# Side chains at the interface of a minibinder and a cytochrome P450

The target was a cytochrome P450 from Chalcidoidea, possibly a single domain of the protein.

Target sequence: MLDLLLAAEYNGLIDYNGIKEEVDTFTFEAHDTTGMAMAFALMLLAENHEAQNKARVEIIEVLDRHNGEMELTNLQEMNYLDRCIKEALRLFPPVATVMRYTAEEVQLKNALVPADSHIMIHLYDTHRDPNFWAEPEKFDPDRFLPERSINRHPFAYLPFSAGPRNCIGQKFAMIELKSLISLILYDFYLEPIDRLDDMKLIADIILRPLNPIRIKLIRIKK

Starting minibinder: MVVAFVYESDGKRIVNVVNFARDGGRLIPLNDIPPEFRRAEFETDEELEEFLRKLRERYPDVRIYR

Computed backbone of the complex, before any changes:
Amino acid sequence: MLDLLLAAEYNGLIDYNGIKEEVDTFTFEAHDTTGMAMAFALMLLAENHEAQNKARVEIIEVLDRHNGEMELTNLQEMNYLDRCIKEALRLFPPVATVMRYTAEEVQLKNALVPADSHIMIHLYDTHRDPNFWAEPEKFDPDRFLPERSINRHPFAYLPFSAGPRNCIGQKFAMIELKSLISLILYDFYLEPIDRLDDMKLIADIILRPLNPIRIKLIRIKK
Amino acid sequence: MVVAFVYESDGKRIVNVVNFARDGGRLIPLNDIPPEFRRAEFETDEELEEFLRKLRERYPDVRIYR
């Protein structure tokens, strides 16, 4: 646990001001897509107490069964945490825009896209489109249950901007996110300091907040 | 399996309650905790202990983390 938090601070993902204190404040300043994804996921979990605590129970059960060891097969058992991360990536995709090329004609509901076209997809907006997502602004991890995913349009959800061929990068990012978030939730209750509704976003190379994200961490007494 | 997390933040006693079903070795999160039990905040230890007493009456097997 401590070594992972120190590595995250060393790499500039977090500003951690006390390891032994009962209450700590984390400030998140990330420079890459995975770091920003973690910051948004943690802020969403801090604001969504029911989801946070459901994820925590799952994490406790998995880690305690495996003597606290964080291995790939153990992370695969954390299905609810996986859905929380997917929902966080829906609401705050680190890359807000993606280009797709179509070699053949594509029939959309309201338009015919000619062959040999470049289509720009605004992922932040697509992930919030009420035609694809009921109550699109709501944080609801259960959207990613298999039975609720069956009829989802292939372009409705592009969390890392990569097409179908970037499976390796997405899997590694999910492993990293699940590892870090599970260790934080195993040891800390999260309470929000800054509200997502008040946050101003900048879309440069990556989607990021104008001001660093701050979250209160309250150590769990074990 | 009902689980409650109890902690203090900014002088308030906070309780969050969640439930799970077991399916083999897996926990399946449930959405069946009534709103009045899901999250509560209290100013005093007396209020907290009364809430925990009611919680244990409703869910005798609740696991409480403090």
């Amino acid at each position: 646990m401590l070594d992972l938090l120190l590595a995250a601070e060393y790499n500039g993902l977090i500003d951690y001001n006390g390891i032994k204190e009962e209450v700590d404040t984390f400030t998140f300043e990330a420079h890459d897509t995975t770091g920003m994804a973690m910051a948004f996921a943690l802020m969403l979990l801090a604001e969504n107490h029911e989801a946070q605590n459901k994820a925590r129970v799952e994490i406790i059960e998995v880690l305690d069964r495996h003597n606290g060891e964080m291995e790939l097969t153990n992370l695969q058992e954390m299905n609810y945490l996986d859905r929380c991360i997917k929902e966080a990536l829906r609401l705050f995709p680190p890359v807000a825009t993606v280009m797709r090329y179509t070699a053949e004609e594509v029939q959309l509901k309201n338009a015919l896209v000619p062959a040999d076209s470049h289509i720009m997809i605004h992922l932040y907006d697509t992930h919030r489109d009420p035609n694809f997502w009921a109550e699109p602004e709501k944080f609801d991890p259960d959207r990613f249950l298999p039975e609720r995913s069956i009829n989802r349009h292939p372009f409705a959800y592009l969390p890392f901007s990569a097409g179908p061929r970037n499976c390796i990068g997405q899997k590694f990012a999910m492993i990293e996110l699940k590892s870090l978030i599970s260790l934080i939730l195993y040891d800390f209750y999260l309470e929000p300091i800054d509200r997502l509704d008040d946050m101003k976003l900048i879309a440069d190379i990556i989607l990021r907040p104008l001001n660093p994200i701050r979250i209160k961490l309250i150590r769990i007494k074990k | 399996m009902v689980v409650a997390f109890v902690y203090e933040s900014d002088g308030k006693r906070i309780v969050n309650v969640v439930n799970f079903a077991r399916d083999g070795g897996r926990l399946i999160p449930l959405n069946d905790i009534p709103p009045e039990f899901r999250r509560a905040e209290f100013e005093t230890d007396e209020e907290l202990e009364e809430f925990l007493r009611k919680l244990r009456e409703r869910y005798p097997d609740v696991r409480i983390y403090r």

All structures, and all verdicts on whether binding rose, fell or held steady, were computed rather than measured.

## The helical face and its edge

The first variant changed binder Tyr65 to Glu, and predicted binding was much weaker than for the starting design, the initial reference. Tyr65, on the binder's fifth strand, had rested against Ile60 in a target helix. With glutamate, the binder could not be placed reliably. A charged carboxylate is probably a poor substitute for the tyrosine ring beside a hydrophobic side chain.

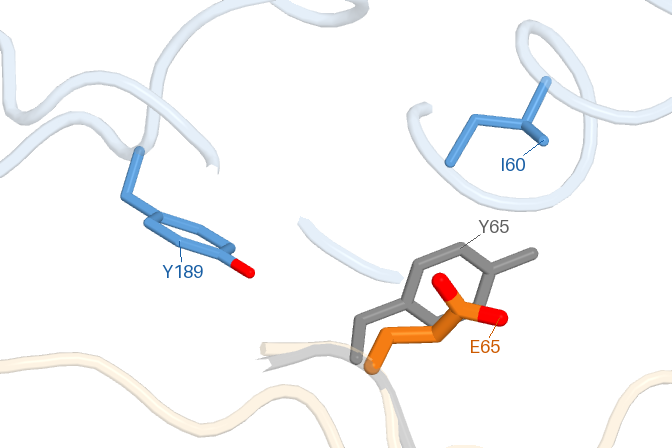
Binder Tyr65 to Glu is overlaid on the reference pose, with the old side chain gray, the new one orange, and target Ile60 and Tyr189 blue. Only one of the repeated predictions is pictured each time, with dashes for its possible hydrogen bonds; the description keeps to bonds found in a majority of the models.

Substituting Val18 to Ile, on the binder's second strand, was computed to be highly unfavorable. Valine had nestled against target Asn53 and Lys54, whereas the variant had no dependable binding position. Isoleucine adds just one methylene group, so the result suggests there was little spare room against the helix.

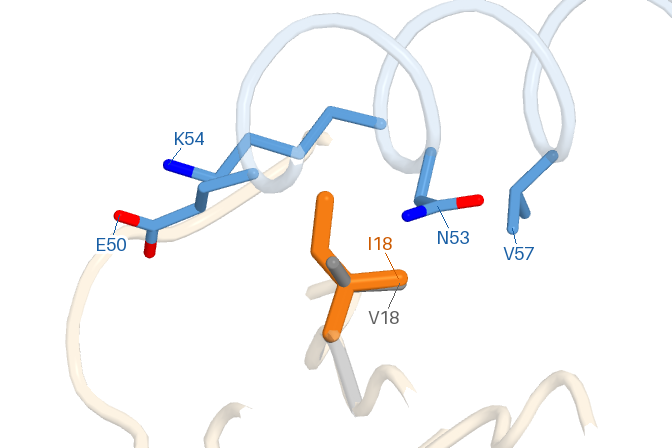
Binder Val18 to Ile is shown on the reference pose with target Glu50, Asn53, Lys54 and Val57.

With Arg39 to Gln, on the binder's fourth strand, the modelled interaction got far weaker. Arginine had lain against target His49 and formed a salt bridge with Glu191. Glutamine is shorter and neutral, and its inability to supply that charge pair may explain why the predicted complex became uncertain.

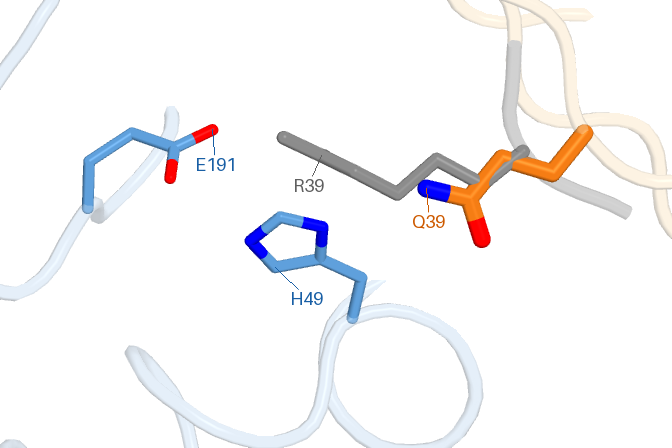
Binder Arg39 to Gln appears with target His49 and Glu191.

Changing binder Tyr65 to Val had a large negative predicted effect. No convincing arrangement replaced the one in which tyrosine met target Ile60. Since valine is nonpolar, hydrophobicity alone was apparently insufficient, and the reach and shape of the ring may have mattered.

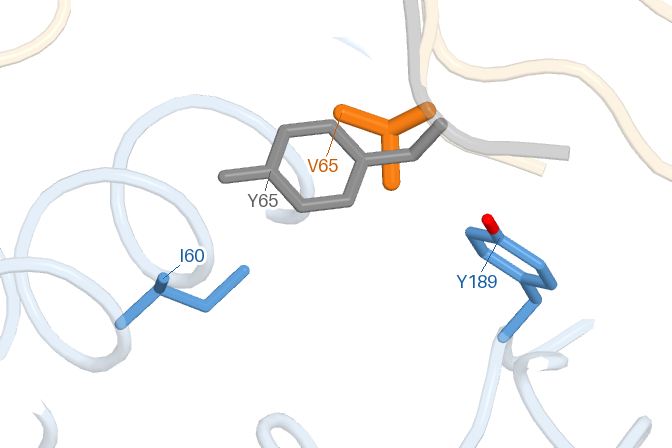
Binder Tyr65 to Val is superimposed on the reference pose beside target Ile60 and Tyr189.

Binder Arg39 to Tyr was predicted to be severely damaging. The tyrosine found no lasting partner in place of target His49 and Glu191, the binder shifted, and its Phe5 lost contact with target Ile60. Neither glutamine nor tyrosine could stand in for arginine, which pointed to a need for a long, positively charged side chain.

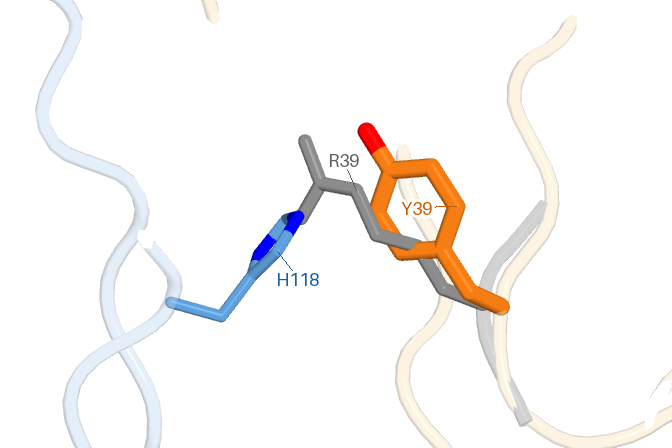
Binder Arg39 to Tyr is shown with target His118, with the reference binder laid onto the variant's pose.

## Around target Val57 and Tyr189

When Val3 was changed to Leu on the binder's first strand, predicted binding became much weaker. The original residue had made a hydrophobic contact with target Val57, but the variant's placement was unresolved. Leucine is longer and branches farther from the backbone, so it may have spoiled a close fit between the valines. It also favors strands less than valine does.

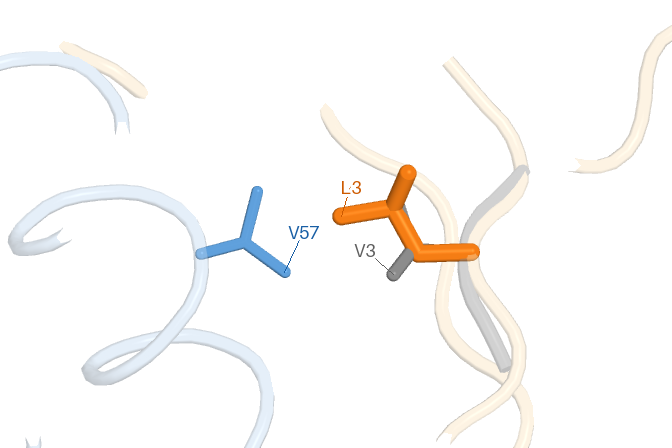
Binder Val3 to Leu is overlaid on the reference pose next to target Val57.

The predicted effect of Leu27 to Arg, on the binder's third strand, was strongly negative. Leucine had leaned against target Glu61. Although arginine could in principle pair with that acid, no trustworthy complex emerged. Glutamate has a nonpolar stem as well as a charged tip, and leucine may have suited that stem better.

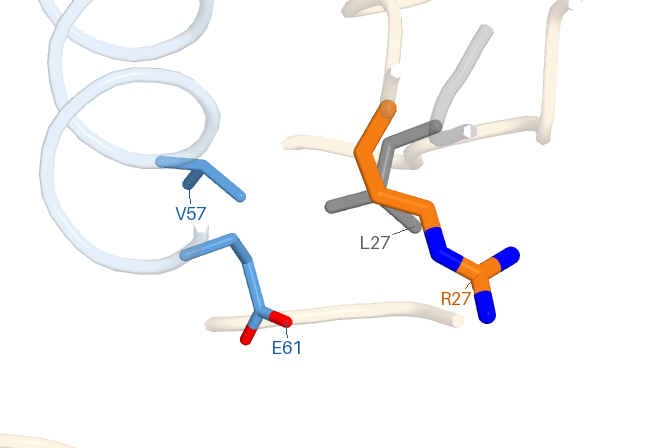
Binder Leu27 to Arg is placed on the reference pose with target Val57 and Glu61.

Tyr7 to Asn, on the binder's first strand, was computed to be very unfavorable. Tyrosine had covered Tyr189, Glu191 and Ile218 on the target's strands and hydrogen-bonded to Glu191. Asparagine left the binding mode in doubt. Its small amide can form hydrogen bonds, but probably could not reproduce the fit of a ring tipped with a hydroxyl.

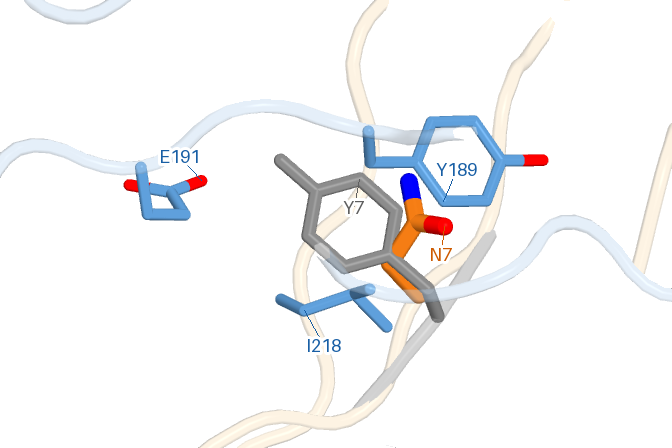
Binder Tyr7 to Asn is shown on the reference pose with target Tyr189, Glu191 and Ile218.

Binder Tyr65 to Trp made the modelled interaction far weaker. The prediction was too uncertain to show whether the larger ring could take over the contact with target Ile60. Acidic, small nonpolar and bulky aromatic replacements had now all fared poorly, suggesting a fairly specific fit for tyrosine. The starting design remained the reference.

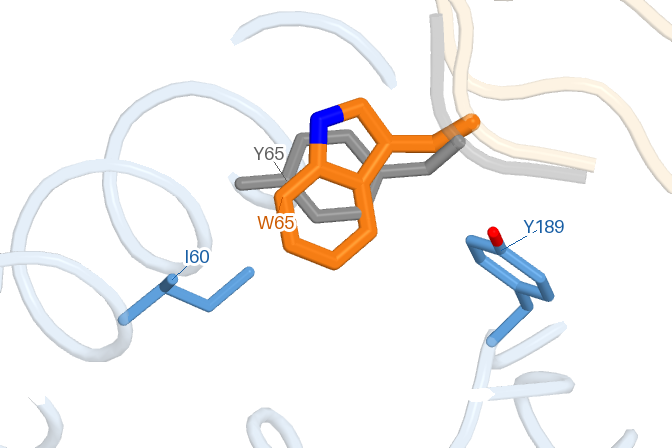
Binder Tyr65 to Trp is superimposed on the reference pose near target Ile60 and Tyr189.

## The center and surroundings of the binding surface

With Phe42 to Leu, on the binder's fourth strand, predicted binding was stronger, and this variant became the reference. Neither side chain touched the target consistently, and elsewhere the salt bridge from binder Arg63 to target Glu61 disappeared. The contacts did not explain the gain, though altered packing within the binder is one possibility.

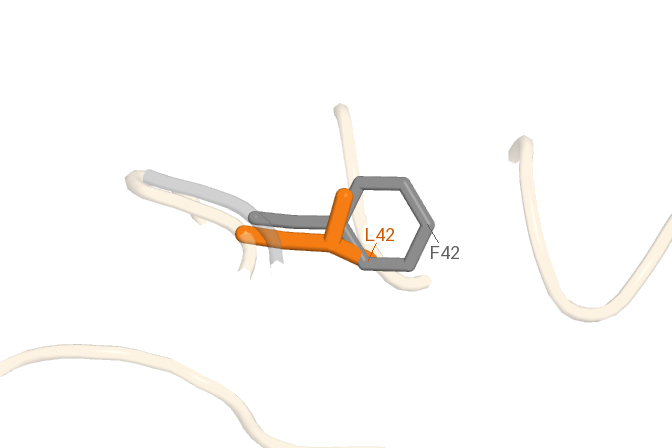
Binder Phe42 to Leu is shown with no target residue near enough to draw.

Asp10 to Val, in a loop of the binder, was predicted to be very damaging relative to the new reference. Aspartate had formed a salt bridge with target Lys216, and the variant could not be positioned with confidence. Valine offers nothing to lysine's charged amino group and is often less comfortable in turns, so either property may have contributed.

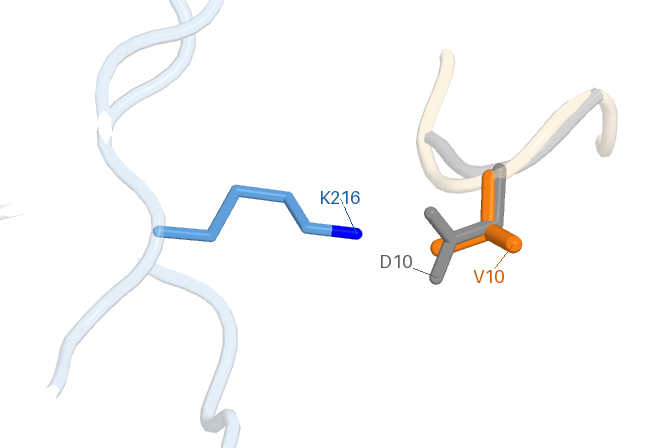
Binder Asp10 to Val is overlaid on the reference pose beside target Lys216.

Predicted binding was far weaker after Phe5 to Leu on the binder's first strand. The phenyl ring had sat at the heart of the site, among target Asn53, Arg56, Val57, Ile60 and Tyr189. Leucine yielded no well-defined complex. It is also hydrophobic, but presumably lacked the broad, flat surface needed to span the target's helix and neighboring strand.

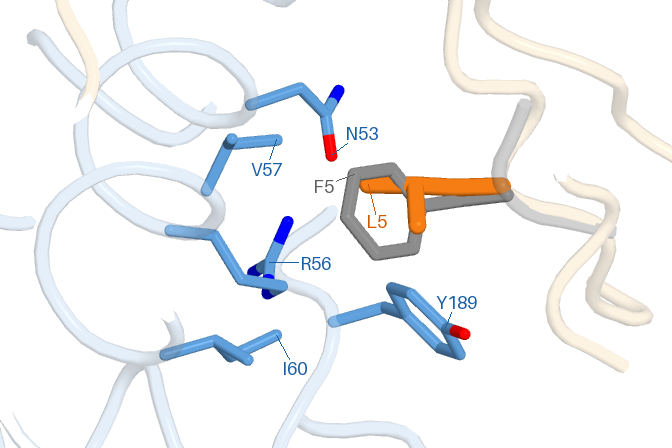
Binder Phe5 to Leu is shown on the reference pose among target Asn53, Arg56, Val57, Ile60 and Tyr189.

Arg63 to Lys, on the binder's fifth strand, was predicted to be advantageous, and it joined Leu42 in the reference. Arg63 had already lost its salt bridge, and lysine likewise made no persistent contact with the target. The substitution kept the positive charge on a smaller end group, but no direct interaction accounted for the benefit.

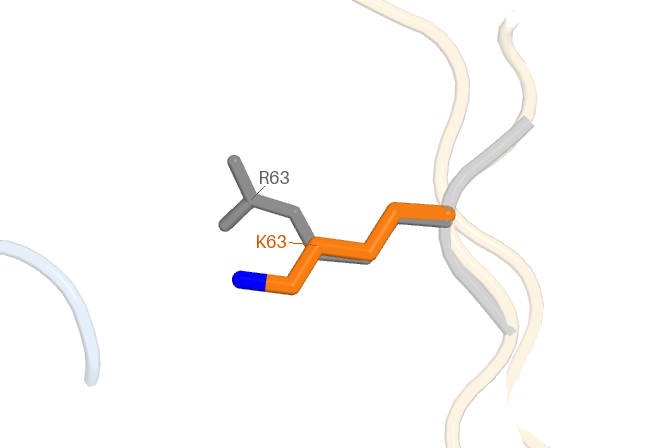
Binder Arg63 to Lys appears without target residues, as none lies close enough.

## Near target Glu191 and Asn53

Binder Tyr7 to Trp had a strongly negative predicted effect. Where tyrosine had fitted against target Tyr189, Glu191 and Ile218, tryptophan gave no reliable geometry. It is aromatic, but bulkier and without a hydroxyl. Together with the asparagine variant, this suggested that the site favored tyrosine's particular size and its hydrogen bond to Glu191.

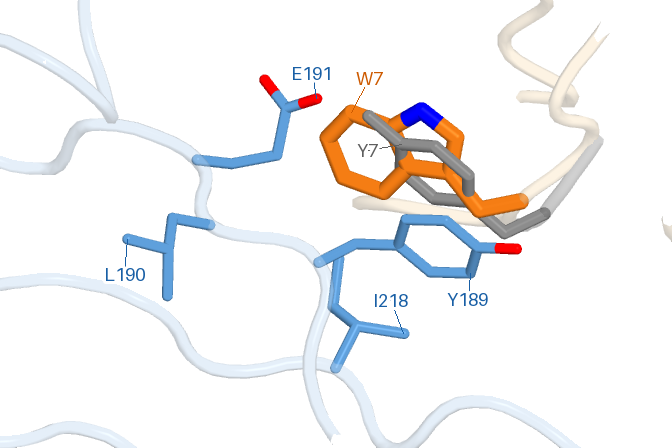
Binder Tyr7 to Trp is laid onto the reference pose with target Tyr189, Leu190, Glu191 and Ile218.

Asn16 to Asp, on the binder's second strand, was predicted to be tolerated, with binding about unchanged. Aspartate, similar in shape to asparagine, stayed against target Asn53 and added a hydrogen bond to it. Meanwhile, binder Arg39 lost a hydrogen bond that it made to target His49 in the reference. The gain and loss may have offset each other, and the substitution was not carried forward.

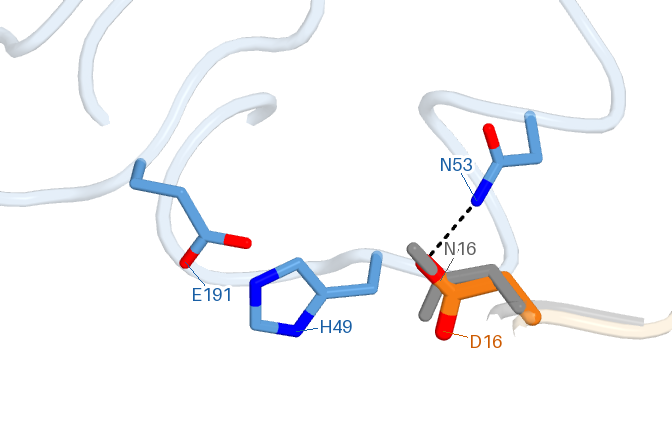
Binder Asn16 to Asp is shown with target His49, Asn53 and Glu191.

## The interface as a whole

The best design combined Phe42 to Leu with Arg63 to Lys. Its predicted binding was much stronger than that of the starting design, and its interface was modelled with confidence.

Final minibinder: MVVAFVYESDGKRIVNVVNFARDGGRLIPLNDIPPEFRRAELETDEELEEFLRKLRERYPDVKIYR

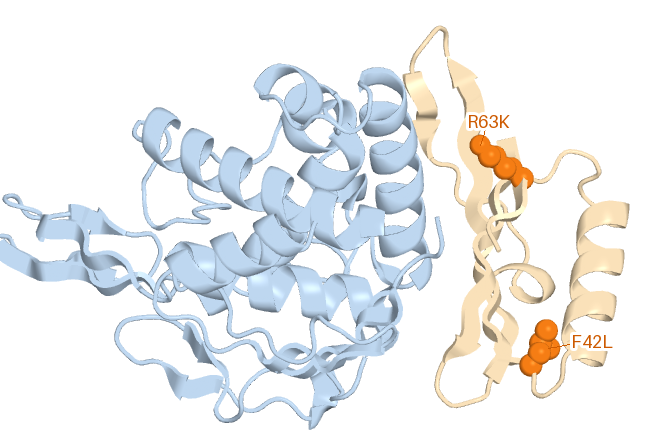
The final complex is shown with the target pale blue, the binder pale orange, and side chains that differ from the start as orange spheres.

Contacts absent at the start included a salt bridge from binder Arg22 to target Glu61, a hydrogen bond from binder Asn31 to target Asp142, and packing of binder Arg38 against target Glu50. Binder Phe20, Pro29, Leu30 and Asn31 still surrounded target Lys54. None of these binder positions was varied, so their importance remained untested.

For this target, the predictions favored closely fitted side chains on the binder's strands: phenylalanine at position 5 between the target's helix and Tyr189, tyrosine at 7 reaching Glu191, tyrosine at 65 against Ile60, compact valines at 3 and 18, and leucine at 27 beside Glu61. Around these they favored complementary charges, with binder Asp10 facing target Lys216 and binder Arg39 facing target Glu191. Binder position 16 accepted either asparagine or aspartate.

The predictions argued against resizing the interface rings, enlarging the valines, removing the charges at 10 and 39, or introducing charge at 27 and 65. They favored keeping those contacts intact and making conservative substitutions at positions without steady target contact, such as 42 and 63.